# Interface mutations in a minibinder against sulfite reductase subunit gamma

A phenylalanine on a target helix marks the binding site, with basic side chains and a loop nearby. The target is sulfite reductase subunit gamma from Betaproteobacteria, possibly a single domain of it.

Target sequence: MDASVNLPSLDEEGYLIEPGEWNEDLAVHLARMENVKLTAAHWDVIRFMREYYEAHQVAPDARYVIKHLSQHFGADARNALFKMFAYGYVKQVCKIAGMKRPRAWSTG

Starting 76-residue minibinder: QKLTLEQIKHHFYDMIEEYERSGDYEDFKEFMKDMEKLIEEDLGEDNSKEFKEFMKEMERKKKKLLRKLLLRKLLQ

Modelled complex:
């Protein structure tokens, strides 16, 4: 194991503290922590999430990600997303894409 | 690959929270159709007590949230 690599700081729940430190190599490490095997479809989601975040400064609701995926999956997009992130779309995708949870936790 | 009952329950409750925030009635209807399809495909032979309890709770939450979201839509 390469002990010389320092990962950016994560909060107590595993979310990246500084979204600006995110890059795709970090996303690979974060996905490994989530036990998610990244495929081309996973990367399509992750890159959409980052583009949305950079434009709006908030994580997209899942419905926007599903609308994006519909271009390739049609009516199956939602279930495809659930199978790609079997242990929690909101938690797993936001962690891997390097952004905070959607609003429910911040306003709770 | 088939999702387990626990994974499907997790997705269901996560999405319920999102629809309570968004208020998107039409998309919630589509979500419920997609969830029912997923359950039939991946859990169609499940007869466990836990599955039956989940189906009962899911139907209760569906009815309650459909009514709530429809009223919010009509009042805007």
């Amino acid at each position: 194991m390469d002990a010389s690599v320092n990962l950016p700081s994560l909060d107590e729940e595993g979310y990246l503290i500084e979204p600006g430190e995110w890059n795709e190599d970090l996303a690979v490490h974060l996905a490994r922590m989530e036990n998610v095997k990244l495929t081309a479809a996973h990367w399509d989601v992750i890159r959409f999430m980052r583009e949305y975040y950079e434009a709006h400064q908030v994580a997209p609701d899942a419905r926007y990600v599903i609308k994006h995926l519909s271009q390739h999956f049609g009516a199956d997009a939602r279930n495809a997303l659930f199978k790609m992130f079997a242990y929690g779309y909101v938690k797993q995708v936001c962690k891997i894409a390097g952004m905070k949870r959607p609003r429910a936790w911040s306003t709770g | 690959q088939k999702l387990t009952l626990e994974q499907i329950k997790h997705h269901f409750y996560d999405m319920i929270e999102e629809y309570e925030r968004s208020g998107d009635y039409e998309d919630f209807k589509e979500f419920m159709k997609d969830m029912e399809k997923l359950i039939e495909e991946d859990l169609g032979e499940d007869n466990s007590k836990e599955f039956k309890e989940f189906m009962k709770e899911m139907e209760r939450k569906k009815k309650k949230l459909l009514r709530k979201l429809l009223l919010r839509k009509l009042l805007q």

That phenylalanine, target F82, initially contacts binder L3 near the N-terminus, H11 and M15 in helix 1, and F31 and M35 in helix 2. Acidic binder residues pair with target R63, R78 and K83.

Every structure and binding effect described here is computed, not measured. Each design mutates the parent sequence, meaning the best binder so far, and is compared with it.

## 1. E18→Q + R21→K + D24→T

When E18→Q + R21→K + D24→T is introduced into the starting sequence, predicted binding declines. Binder E18, in helix 1, originally hydrogen-bonds to the backbone of target A62 and R63, despite the nearby negative charge of target D61. Glutamine gives up those bonds and rests against target V90 and W105. In the binder's loop, T24 loses the salt bridge to target R63, while neither residue at position 21 makes a lasting contact. The lost polar contacts around target R63 plausibly explain the decline, and the starting sequence remains the parent.

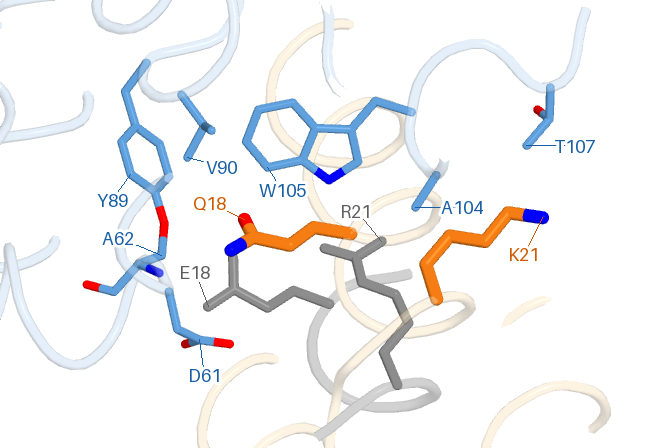
E18→Q + R21→K near target D61, A62, V90 and W105, with old side chains in gray, new ones in orange and target residues in blue. The close-ups each come from a single predicted structure, whose polar contacts are dashed; the text follows the consensus of the predictions, so the two can differ.

## 2. H11→M + D14→L

With H11→M + D14→L, the binder is predicted to be far poorer than the parent sequence. Binder H11 lies against target F82 and A86 and hydrogen-bonds to their backbone, while D14, a turn along helix 1, only grazes target G88. The variant cannot be placed reliably on the target. Methionine cannot reproduce the histidine's hydrogen bonds, a possible cause, although the leucine may contribute. Neither mutation is kept.

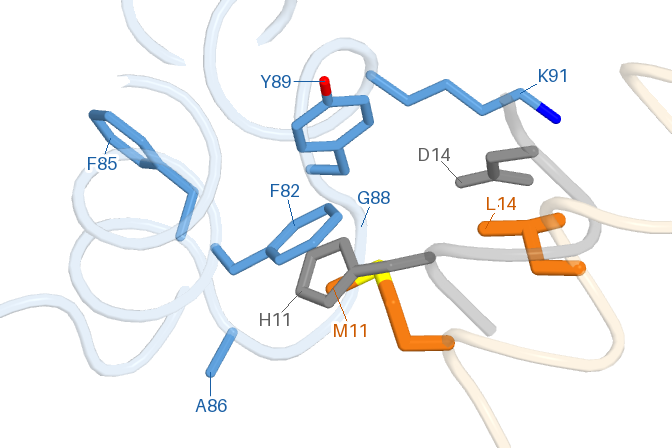
H11→M + D14→L beside target F82, A86 and G88.

## 3. H11→R + D14→S + Y19→K

For modelled binding, H11→R + D14→S + Y19→K is very harmful. Besides changing binder positions 11 and 14, it removes the helix 1 tyrosine that hydrogen-bonds to target R78. No dependable complex emerges. Arginine can donate hydrogen bonds but may be too long for the histidine's place, and added positive charge probably suits this basic surface poorly. The parent sequence stands.

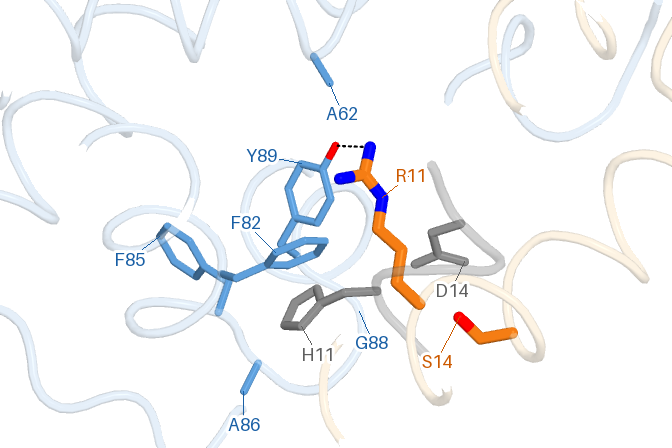
H11→R + D14→S with target F82, A86, G88 and Y89.

## 4. R21→E + D27→E + D34→E

When R21→E + D27→E + D34→E enters the parent sequence, predicted binding improves. In helix 1, binder E21 forms a salt bridge with target R101, where arginine had no stable partner. In helix 2, E34 keeps the salt bridge to target R78, whereas E27 loses its own and only brushes target R63. The binder's unchanged D14 gains hydrogen bonds to the backbone of target Y89 and V90, though contacts elsewhere lapse, including binder K37 with target D76.

Reversing a positive charge near target arginines is a reasonable explanation, but no mutation is tested alone. All three are carried forward.

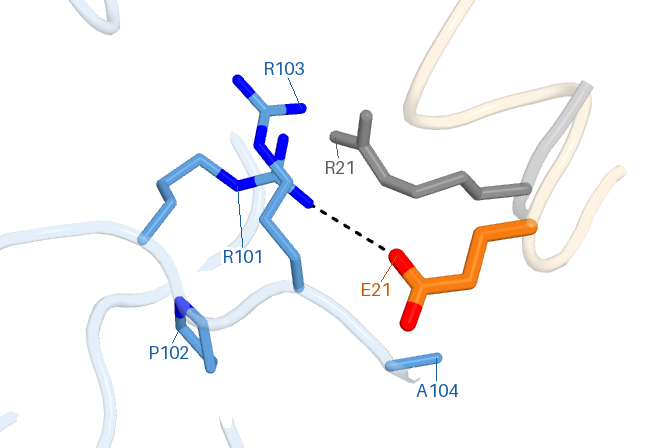
R21→E near target R101, P102 and R103.

## 5. Q7→M + L38→V

Q7→M + L38→V gives a binder expected to be much poorer than the new parent sequence. Binder Q7, in helix 1, lies against target A86 and Y87, and L38, in helix 2, against target F82. The variant's position on the target is uncertain. A shorter, β-branched valine may lose reach and weaken its helix, but its effect cannot be separated from the methionine's. Both are discarded.

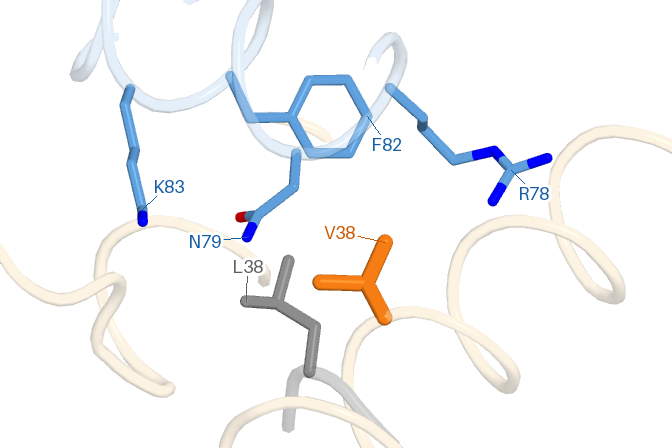
L38→V beside target N79, F82 and K83.

## 6. E21→S + L38→K

For predicted binding, E21→S + L38→K is strongly detrimental. Serine removes the charge that pairs with target R101, and lysine replaces a hydrophobic neighbor of target F82 with a cation. Both changes make the binder less negative against a basic site. This may explain the loss, although there is no trustworthy bound model to confirm it. The parent sequence is retained.

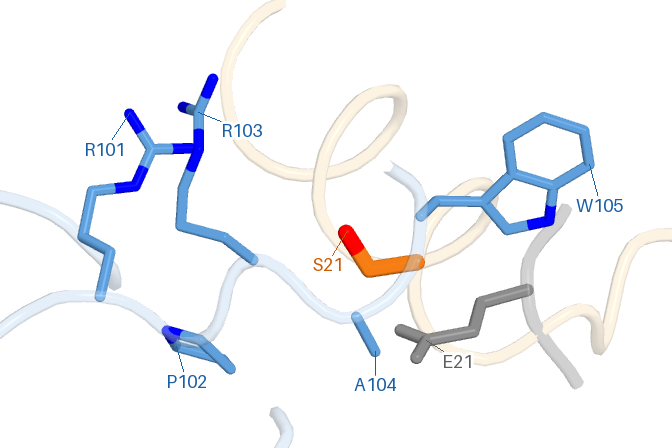
E21→S near target R101, R103 and W105.

## 7. H10→Y + D14→E + S22→D

When H10→Y + D14→E + S22→D is introduced, computed binding holds about steady. In helix 1, binder Y10 keeps the histidine's contact with target Y87 and also reaches target K91. Binder E14 retains the hydrogen bonds to the target backbone at Y89 and V90 and extends them to K91. In the binder's loop, D22 keeps a backbone hydrogen bond to target R63 but loses the one made by the serine side chain. The added contacts bring no net predicted gain, and the design is not adopted.

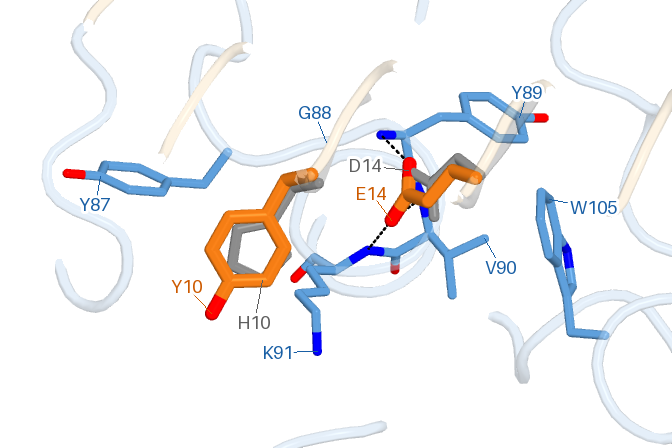
H10→Y + D14→E along target Y87, Y89, V90 and K91.

## 8. E18→M + E27→K + L38→F

The binder carrying E18→M + E27→K + L38→F is predicted to fall far below the parent sequence. Methionine cannot supply the salt bridge from binder E18 to target R63, or the carboxylate's hydrogen bonds to the target backbone. Binder K27 puts a positive charge near that arginine, and F38 adds bulk where leucine meets target F82. Any of these could account for the lack of a well-defined complex, and none is kept.

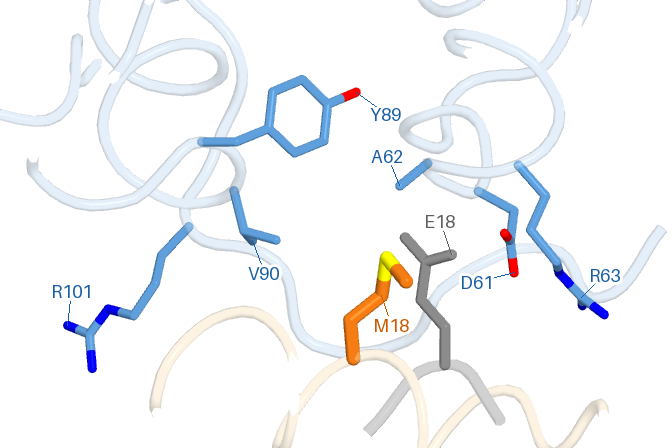
E18→M beside target D61, A62 and R63.

## 9. L3→I + S22→N + E34→L

For binding to the target, L3→I + S22→N + E34→L is computed to be very damaging. In the parent sequence, L3 nestles against target F82, K83 and A86, S22 hydrogen-bonds to target R63, and E34 pairs with target R78. The variant has no convincing placement. Leucine cannot form the salt bridge, which is one possible cause, but the altered shapes at binder positions 3 and 22 may also matter. The design is dropped.

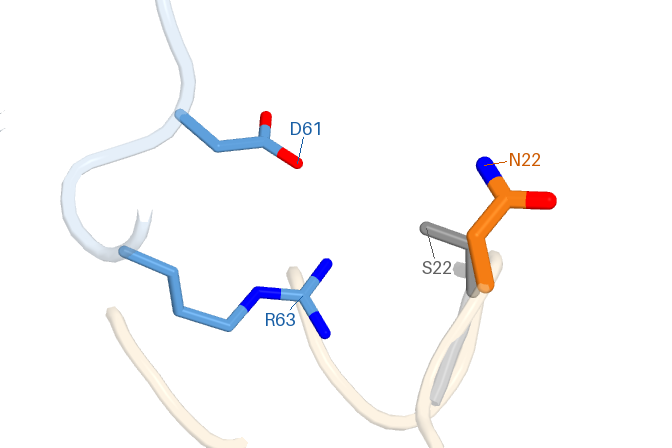
S22→N near target D61 and R63, with the variant overlaid on the earlier design's pose.

## 10. E17→K + S22→Y + G23→E

When E17→K + S22→Y + G23→E is introduced, predicted binding declines sharply. Binder E17, in helix 1, lightly touches target R101 and R103, so lysine there may be repelled. In the binder's loop, a large ring replaces the serine bonded to target R63, and losing the adjacent glycine may strain the turn. The bound arrangement is too uncertain to distinguish these possibilities. The parent sequence is unchanged.

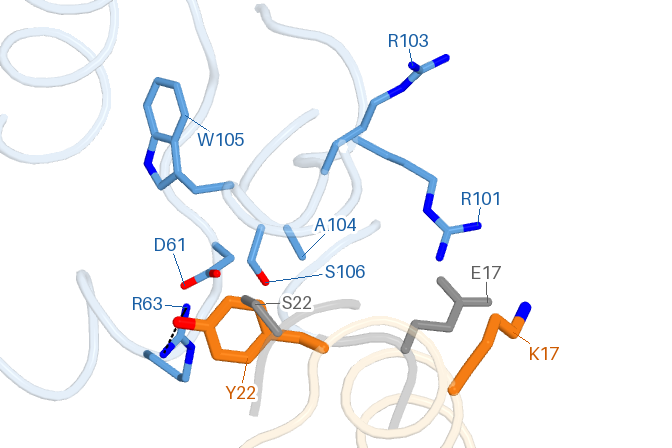
E17→K + S22→Y with target R63, R101, R103 and W105.

## 11. L3→G + F31→M + L38→I

L3→G + F31→M + L38→I yields a much poorer predicted binder than the parent sequence. Glycine deletes the side chain that covers target F82, K83 and A86. The helix 2 mutations reshape residues that lie against target R78 and F82, respectively. Weaker hydrophobic packing is a plausible reading, though the modelling does not settle on a complex. These mutations are set aside.

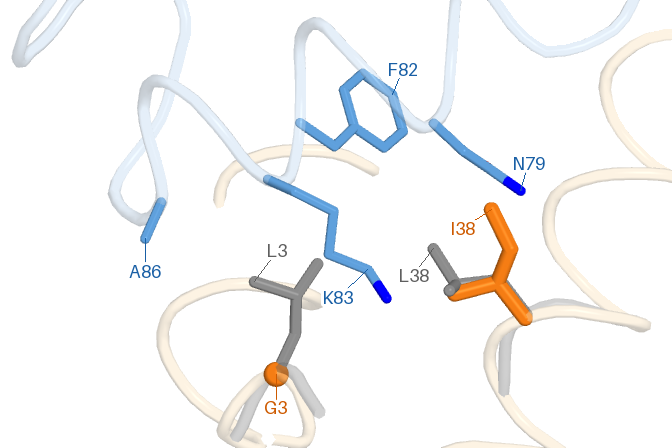
L3→G + L38→I near target F82, K83 and A86, with the variant superimposed on the earlier design's pose.

## 12. H10→Y + S22→D

For predicted binding, H10→Y + S22→D is highly beneficial. Binder Y10 spans target Y87 and K91, whereas histidine reached only Y87. Binder D22 retains the backbone hydrogen bond to target R63 without the serine's side-chain bond, and binder L38 loosens its contact with target F82. The larger ring may cover the target loop better, and aspartate may complement the nearby arginine, but the contacts do not fully explain so large a gain. Both mutations join the parent sequence.

Design 7 differs from this one only by D14→E. In this background, the longer acid therefore cancels the predicted gain, despite its additional contacts.

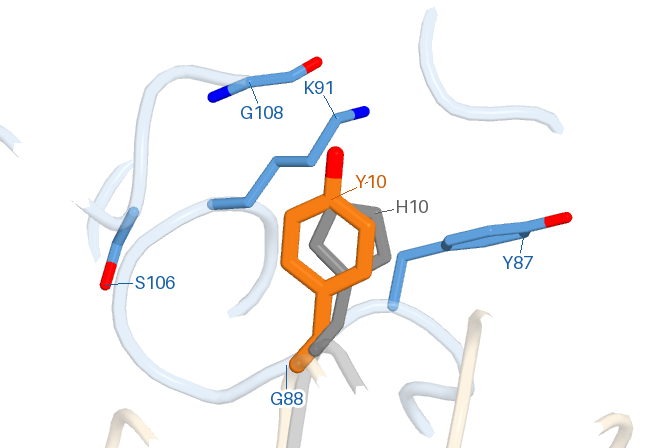
H10→Y beside target Y87, G88 and K91.

## 13. E17→D + D22→E + G23→N

When E17→D + D22→E + G23→N is made in the new parent sequence, modelled binding falls steeply. In this parent, binder E17 forms a salt bridge with target R103 and a hydrogen bond with target W105, which aspartate may be too short to maintain. The other mutations may distort the binder's loop beside target R63. No reliable complex is obtained, but the unchanged charge points to geometry as the cause. The design is not retained.

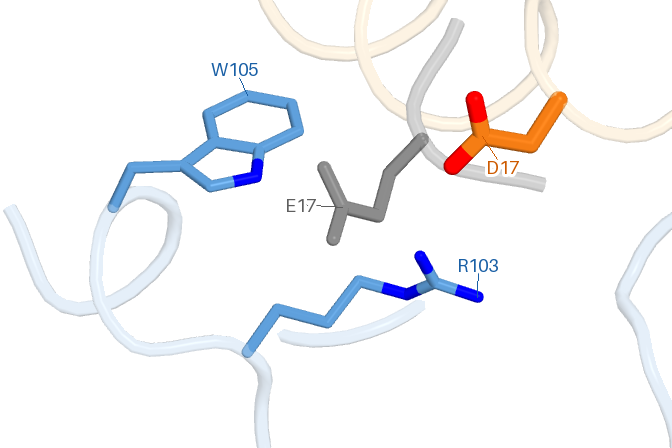
E17→D near target R103 and W105, with the variant placed on the earlier design's pose.

## 14. Y10→N + H11→N

With Y10→N + H11→N, the binder is expected to be far weaker than the parent sequence. It loses the ring lying against target Y87 and K91, along with the histidine that now hydrogen-bonds to the backbone of target F82, F85 and A86. Its placement is unresolved. Asparagine offers hydrogen-bonding groups but probably too little surface to replace these rings. Neither mutation goes forward.

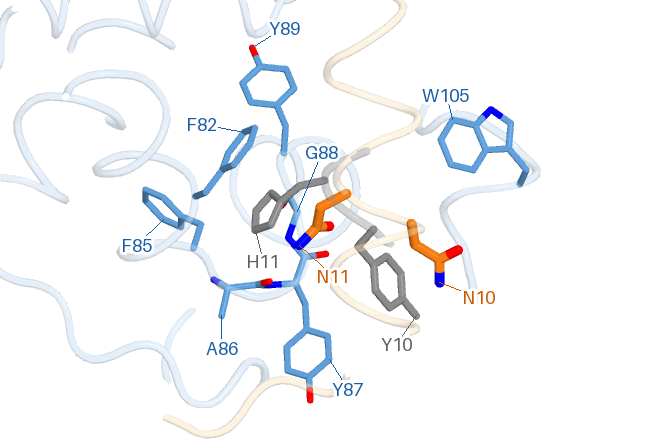
Y10→N + H11→N near target F82, A86 and Y87, with the variant overlaid on the earlier design's pose.

## 15. H11→F + Y19→W

For computed binding, H11→F + Y19→W is severely harmful. Phenylalanine preserves a ring at binder position 11 but lacks the nitrogens that bond to the target backbone. Tryptophan enlarges a residue that rests against target R63. The variant has no clear binding mode. Ring shape alone seems insufficient at position 11, although crowding by the tryptophan could also be responsible. The parent sequence stays.

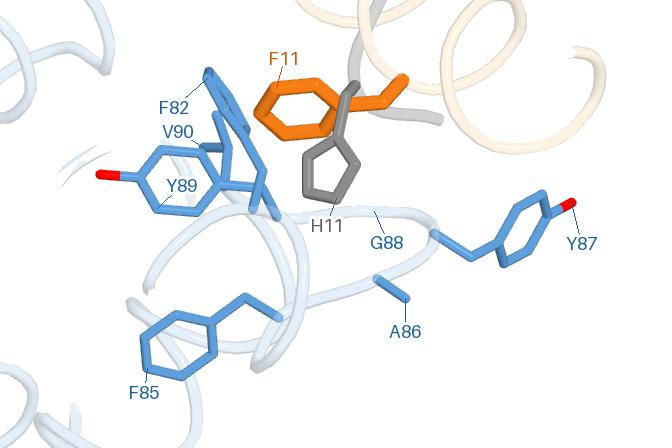
H11→F beside target F82, F85, A86 and G88.

## 16. E18→Q + L38→V

When E18→Q + L38→V is introduced, predicted binding drops greatly. Glutamine removes the like-charge pairing with target D61, but also the salt bridge to target R63, and it may bond less well to the backbone of target A62 and R63. Binder L38 only skims target N79, F82 and K83 in this parent, so any cost of valine may arise within the binder's own fold. No credible complex is available to test either idea, and both mutations are rejected.

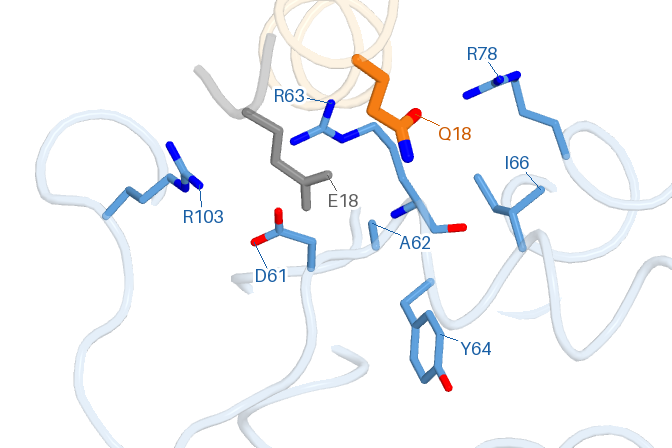
E18→Q near target D61, A62 and R63, with the variant superimposed on the earlier design's pose.

## The best design and what the predictions favor

Design 12 is the best overall and is predicted to bind far better than the start, with a confidently modelled interface. It carries H10→Y + R21→E + S22→D + D27→E + D34→E.

Final sequence: QKLTLEQIKYHFYDMIEEYEEDGDYEEFKEFMKEMEKLIEEDLGEDNSKEFKEFMKEMERKKKKLLRKLLLRKLLQ

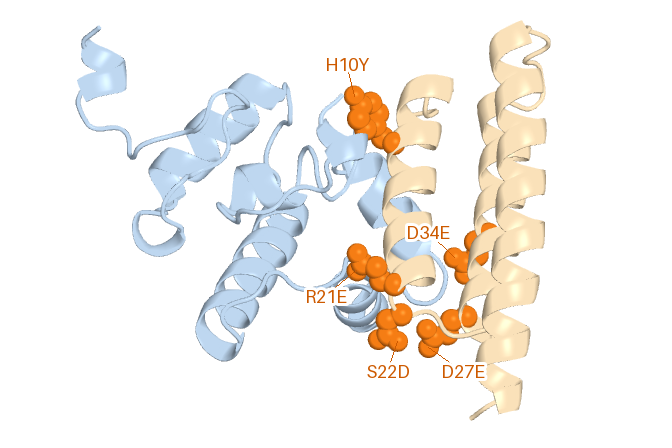
The final complex, with the target in pale blue, the binder in pale orange and side chains that differ from the start as orange spheres.

The predictions favor a binder whose helix 1 combines ring packing with hydrogen bonds to the target backbone. Binder Y10 covers target Y87 and K91, and H11 bonds to target F82, F85 and A86. Binder D14 engages target Y89 and V90, E17 reaches target R103 and W105, and E18 holds target A62 and R63. Only the preference for aspartate over glutamate at position 14 is isolated, and the others are inferred from grouped mutations.

Around this helix, the models favor hydrophobic side chains at binder positions 3, 15, 31 and 35, facing the region of target F82. They also favor acids at binder positions 22, 34 and 42, near target R63, R78 and K83. Binder E21 and E27 arrive with a predicted gain but make no steady contact in the final complex.

Every design that replaces binder L3, H11, E17, E18, Y19, G23 or L38 fares worse, always in company with other mutations. The predictions thus argue against adding positive charge, removing the groups that bond to the target backbone, or assuming that a similar side chain of different length or branching will fit equally well.